The surface that this minibinder covered on its target, a nuclease homologue from Bosea lathyri, took in an exposed helix, the edge of a neighbouring strand and the loops around them. The 67-residue binder laid a short strand along that edge and gathered its own helices around the target's helix.

Target sequence: MVRLDGVEGPGASDVCLDETGAKWACGLQARAALHNLLAGSTLYCKPRQSLGPDQYTSRCVLGSVGGSNWTDRDLAFLLVELGWARPTGTMIERLAPYARAAQQGKLGLWRGDWSIAPPARVN

Starting binder sequence: VRRLDEEGGWYAVVPEVDEEEVRRVREAVRRAARALGMSEEELMRILREEGPDGPEYFRQIEEYPRN

The two are predicted to dock like this:
């Protein structure tokens, strides 16, 4: 699995709160959404930052979709726009319009205003 | 599935569900079910039966041969 640069999302086992405060498996659902988004596409990735030996954050675009507007095919932009990822670090300003759109649409984790329930072992 | 770019980029073909993905997802299901207060079987049933993106993905996870 490639780690995307400039975004964060729920861990696979994370649980979130929805608009009523009910818990749901947001991490697993985000993973399913990612798989569905990638289905039938080739992913092109370039490494951006080293996290250690053989570990990098990357920028990835979906397949050989034509055109010069790579931001329409950038996986991080797509995930943020769908509400499955949130901008971090240097990408906050660049991704803000996409995050706002997802938030306004109550997409993904924004259905509960990005409320990830604390894990049972935090205490 | 990788690396064909002179500028240090990598191409990755989107893999179908493989053994490593299944293992990670099954572990995540165990942990999420505990956090939700339900059995793994019930959580998997919900994941497979609800949501527009989940049924096909989680069916592949559940049906993947063990071992």
């Amino acid at each position: 699995m490639v780690r995307l640069d400039g975004v964060e999302g729920p861990g696979a086992s994370d649980v979130c709160l929805d608009e009523t405060g009910a818990k749901w498996a947001c991490g697993l659902q985000a993973r399913a959404a990612l798989h569905n988004l990638l289905a039938g596409s080739t992913l092109y990735c370039k490494p951006r930052q080293s996290l250690g030996p053989d570990q990098y954050t990357s920028r990835c675009v979906l397949g050989s979709v034509g055109g010069s507007n790579w931001t329409d095919r950038d996986l991080a932009f797509l995930l943020v726009e769908l509400g499955w990822a949130r901008p971090t670090g240097t990408m906050i300003e660049r991704l803000a319009p996409y995050a706002r759109a997802a938030q306004q649409g109550k997409l993904g984790l924004w259905r509960g205003d990005w409320s990830i329930a604390p894990p049972a072992r935090v205490n | 599935v990788r690396r064909l770019d002179e500028e240090g980029g990598w191409y990755a073909v989107v893999p179908e569900v493989d053994e490593e993905e299944v293992r990670r997802v099954r572990e995540a299901v165990r942990r999420a079910a505990r956090a939700l207060g339900m059995s793994e079987e019930e959580l998997m049933r919900i994941l497979r039966e609800e949501g527009p993106d989940g049924p096909e993905y989680f069916r592949q996870i559940e049906e993947y041969p063990r071992n």

All structures and effects described here were model-based predictions, not experimental measurements. Each design carried substitutions in the binder and was compared with the parent sequence, meaning the best one found up to that point.

The first design, Asp53→Met, was predicted to be harmless. In a binder loop, Asp53 had rested against target Ala33 and Asn36 and hydrogen-bonded to the latter. Methionine gave up that bond and lay on target Ala32 and Ala33, perhaps trading polar contact for nonpolar contact of similar worth. The parent sequence stayed.

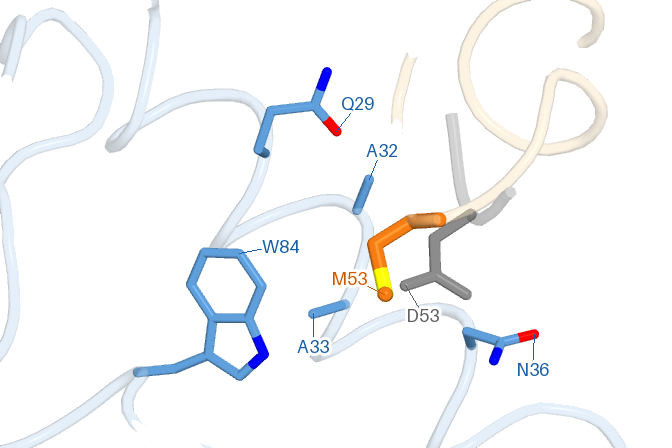
Asp53→Met near target Ala32, Ala33 and Asn36, with the old side chain gray, the new one orange and target residues blue. In every panel, a dashed line is a polar contact in that particular model; a bond that most other predictions lack is treated as absent in the text.

With Val1→Met, predicted affinity rose, and this design became the parent sequence. Neither residue made steady contact with the target from the binder's N-terminus. Binder Trp10 newly touched target Trp70, but the contacts offered no clear explanation for the gain.

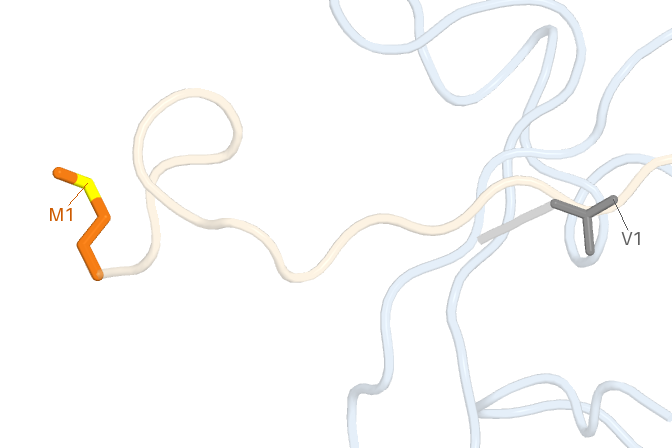
Val1→Met, with the old binder laid onto the new pose and no target residue close enough to draw.

Asp53→Glu scored level with the parent sequence and was not kept. The longer acid preserved contact with target Ala33 and hydrogen bonding to Asn36, added a backbone-mediated bond to Asn36 and reached target Trp84. Binder Trp10, meanwhile, lost target Trp70.

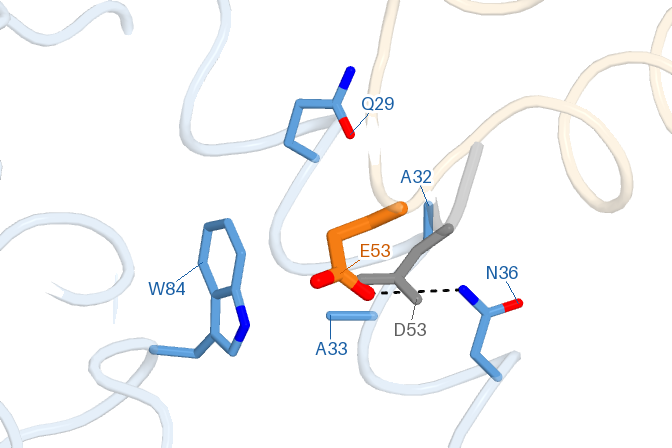
Asp53→Glu beside target Ala33, Asn36 and Trp84.

Asp53→Tyr/Tyr57→Gln was far less likely to bind, by the model, and was discarded. Tyr53 touched only target Ala32, forfeiting the aspartate's hydrogen bond. In the binder's third helix, Tyr57 had covered target Arg31, Ala32 and His35; glutamine retained only His35, although it bonded to Asn36. Binder Phe58 also came away from target Leu28 and Ala32. Loss of aromatic cover over the target helix was a plausible cause, but neither substitution was tried alone.

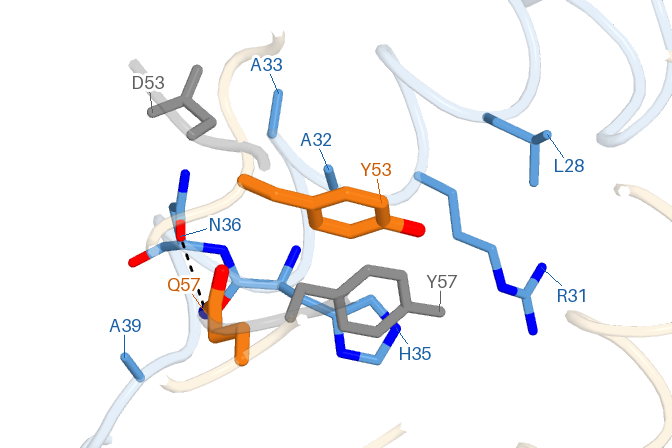
Asp53→Tyr/Tyr57→Gln around target Arg31, Ala32, His35 and Asn36.

Val13→Leu, in the binder's strand, left predicted affinity about unchanged. The backbone hydrogen bond to target Leu43 persisted, and the longer side chain also leaned on that residue. Strands pair through their main chains, which may explain why the swap mattered little. It was not carried forward.

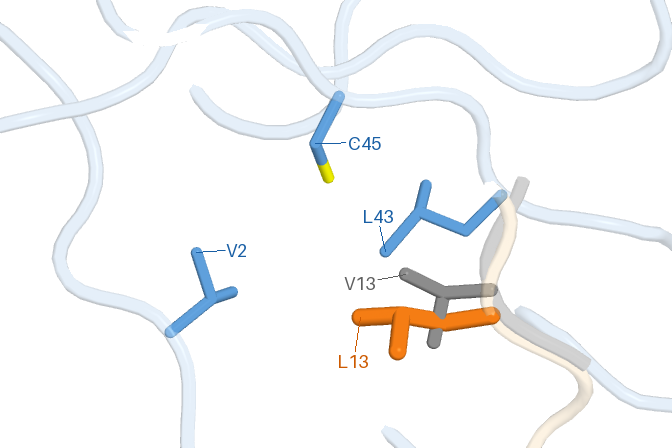
Val13→Leu next to target Val2, Leu43 and Cys45.

Tyr11→Leu also scored alongside the parent sequence, which remained in place. Tyrosine had lain against target Cys45 and Pro47 and hydrogen-bonded to Ser58. Leucine lost these interactions but held the backbone bond to Cys45, suggesting that strand pairing mattered more here than the ring or its hydroxyl.

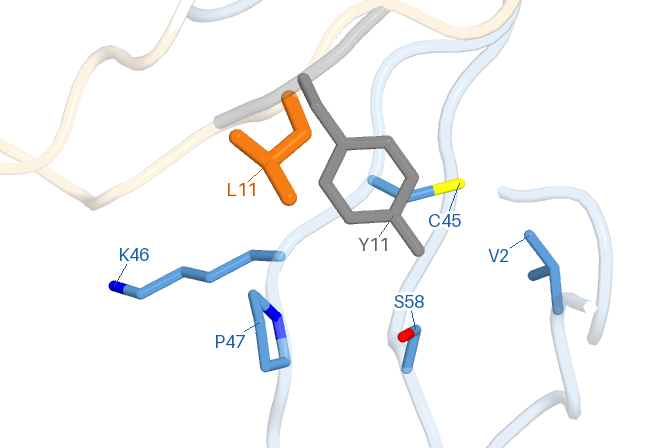
Tyr11→Leu near target Cys45, Pro47 and Ser58.

Arg3→Ile was predicted to be harmless and was not adopted. It removed a positive charge from the binder's N-terminal loop, where neither side chain engaged the target consistently.

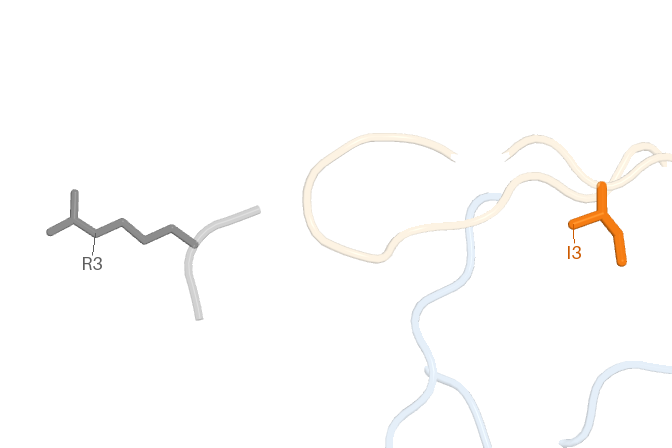
Arg3→Ile, with the old binder superimposed on the new pose and no target residue within drawing range.

By the model, Ala12→Phe/Gln60→Thr was about as likely to bind as the parent sequence, so neither substitution was retained. Ala12 in the binder's strand had touched target Tyr44, and phenylalanine spread onto Thr42 as well. In the third helix, Gln60 had only grazed target His35, and threonine made no lasting contact. The strand evidently had room for a ring, though the pair brought no net benefit.

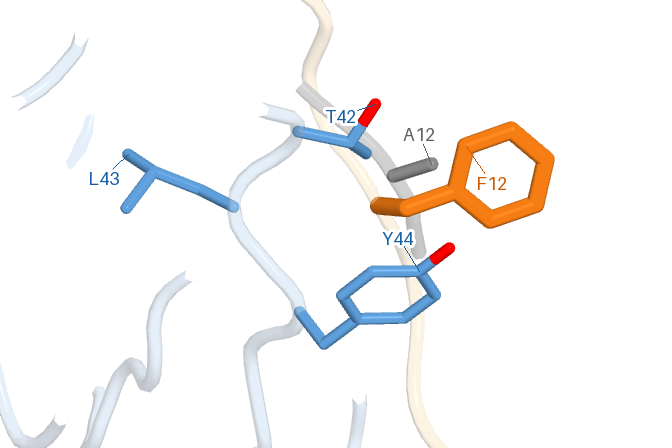
Ala12→Phe against target Thr42, Leu43 and Tyr44.

For Leu4→Ile, predicted affinity held steady and the parent sequence stood. The substitution merely moved a side-chain branch, at a loop position with no stable target contact before or after.

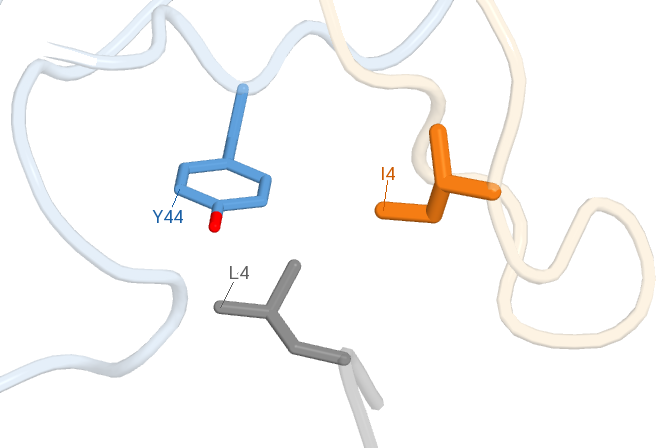
Leu4→Ile near target Tyr44, with the old binder laid onto the new pose.

Glu7→Trp/Pro15→Ala proved neutral in the model and was set aside. Glu7 had formed a salt bridge with target Lys46 in the starting design, but had no steady partner in the parent sequence, and tryptophan found none either. In the loop after the binder's strand, alanine touched target Leu38 as proline had, so the rigid ring appeared dispensable.

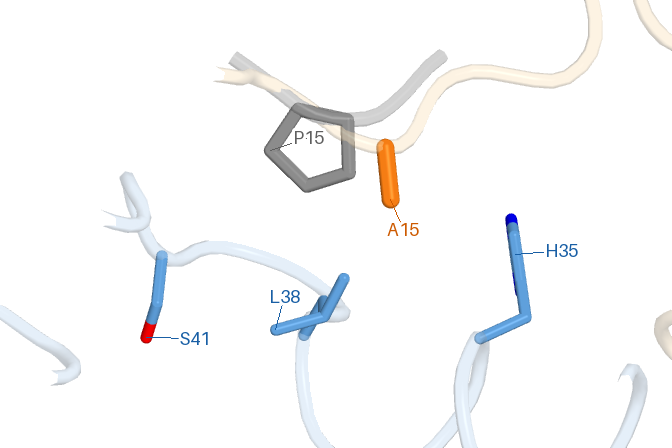
Pro15→Ala beside target His35, Leu38 and Ser41.

Pro15→Val/Tyr57→Phe scored on a par with the parent sequence and did not replace it. Valine maintained the contact with target Leu38, while phenylalanine covered target Arg31, Ala32 and His35 just as tyrosine had. This suggested that position 57 worked through its flat ring and could spare the hydroxyl.

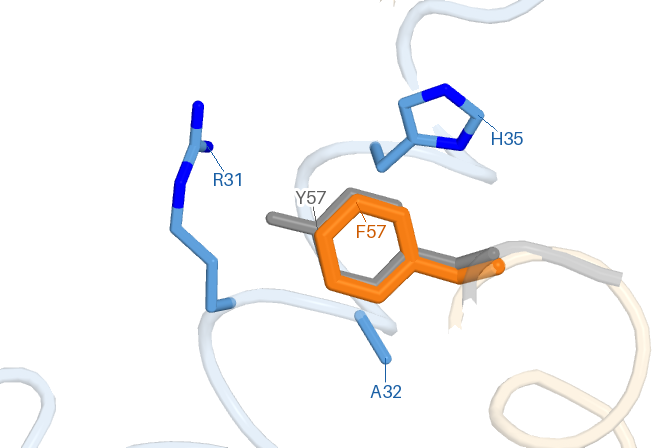
Tyr57→Phe over target Arg31, Ala32 and His35.

Ala12→Leu made no appreciable difference to predicted affinity and was dropped. Like phenylalanine earlier, leucine extended the contact from target Tyr44 to Thr42, and binder Tyr11 came against target Lys46. Added hydrophobic bulk on this part of the strand again went unrewarded.

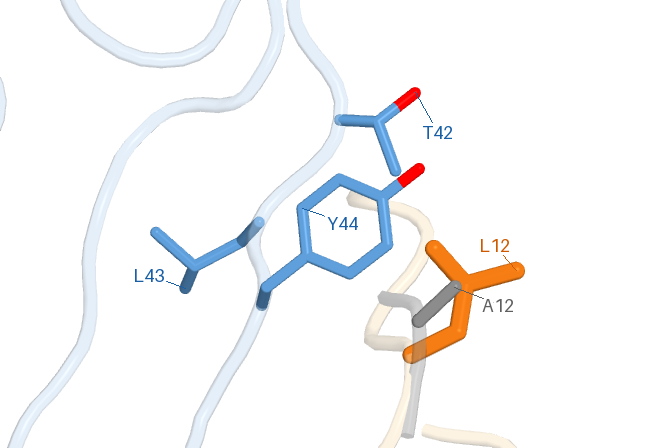
Ala12→Leu alongside target Thr42, Leu43 and Tyr44.

Val25→Tyr/Tyr57→Trp was predicted to be harmful and was rejected. In the binder's first helix, Val25 had only brushed target Leu28 and Arg31; tyrosine pressed on both and hydrogen-bonded to the backbone of Leu28. Trp57 kept the same target partners as Tyr57. However, binder Ala28 and Phe58 both lost target Leu28, and binder Asp53 exchanged its side-chain bond to target Asn36 for a backbone-mediated one. The larger rings may have crowded an already close fit, though their separate effects were unknown.

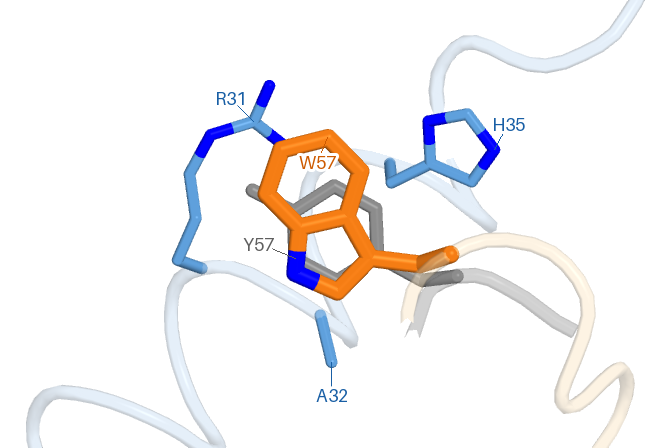
Tyr57→Trp over target Arg31, Ala32 and His35.

With Leu4→His/Glu7→Gln, the binder was no more or less likely to bind, by the model, and the parent sequence was retained. His4 stayed clear of the target, as leucine had, while the previously unengaged position 7 now skimmed target Val65. Polarity and charge seemed to count for little in this loop.

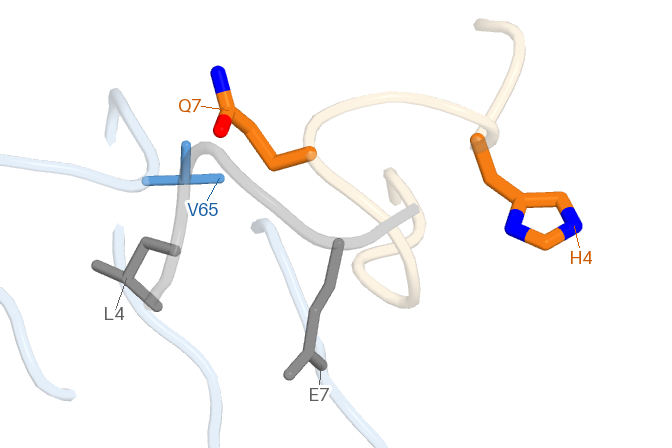
Leu4→His/Glu7→Gln near target Val65, with the old binder superimposed on the new pose.

Val17→Ile was predicted to be harmless but was not taken up. Its extra carbon turned a glancing contact with target His35 into firmer packing, and binder Leu4 settled against target Tyr44. These small additions apparently contributed little.

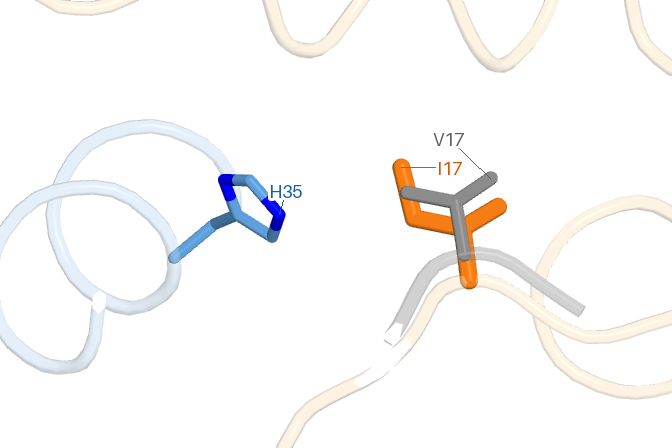
Val17→Ile next to target His35.

Ala35→Thr/Asp53→Glu scored above the parent sequence, and both substitutions were kept. Ala35, in the binder's first helix, had scarcely reached target Val15 and Lys23. Threonine, offering both a methyl and a hydroxyl, nestled against target Val15 and Pro119, made a backbone-mediated hydrogen bond with Lys23 and bonded to the backbone of Ala120. Glu53 kept target Ala33, reached Trp84 and made backbone-mediated bonds with Gln29 and Asn36. Since Asp53→Glu alone had been neutral, Thr35 was the likelier source of the gain, although the two may have cooperated. Binder Trp10 lost target Trp70, as it had in several neutral designs, so that contact seemed inessential.

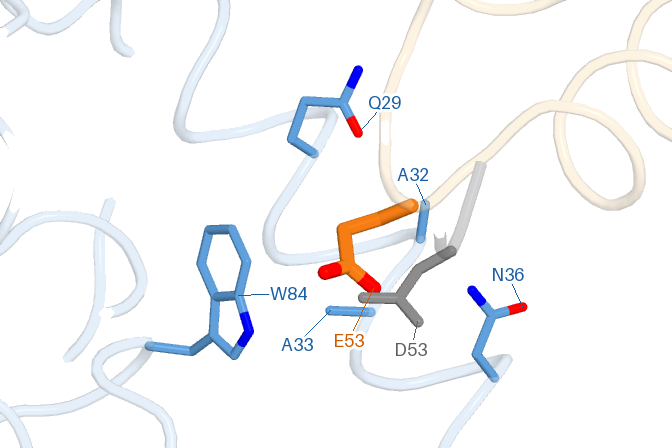
Asp53→Glu among target Gln29, Ala33, Asn36 and Trp84.

This design, carrying Val1→Met/Ala35→Thr/Asp53→Glu, was the best overall. It scored far above the starting binder, and its interface was predicted with confidence.

Final binder sequence: MRRLDEEGGWYAVVPEVDEEEVRRVREAVRRAARTLGMSEEELMRILREEGPEGPEYFRQIEEYPRN

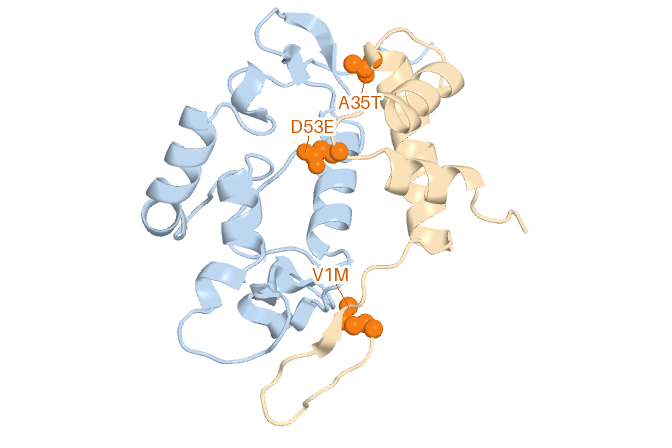
The final complex, with the target pale blue, the binder pale orange and side chains that differ from the start as orange spheres.

Taken together, the predictions favored a close, largely nonpolar fit over the target's helix. Binder Ala28, Val29, Leu47 and Phe58 surrounded target Leu28, while tyrosine or phenylalanine at binder position 57 covered target Arg31, Ala32 and His35. Binder Glu21 supplied a salt bridge to target Arg31, and binder Leu36 lay on target Val15, Lys23 and Trp24, though neither was varied. Along the strand, binder positions 11 and 13 paired with the backbone of target Cys45 and Leu43 and tolerated other hydrophobic side chains.

At the rim, the model favored a small hydroxyl-bearing threonine at binder position 35, reaching target Pro119 and Ala120, together with glutamate at 53. It also preferred methionine at position 1, for unclear reasons. Extra bulk at 12, 13 or 17 offered no predicted advantage. The combinations to avoid were glutamine at 57 with tyrosine at 53, and tryptophan at 57 with tyrosine at 25, both of which drew binder Phe58 away from target Leu28.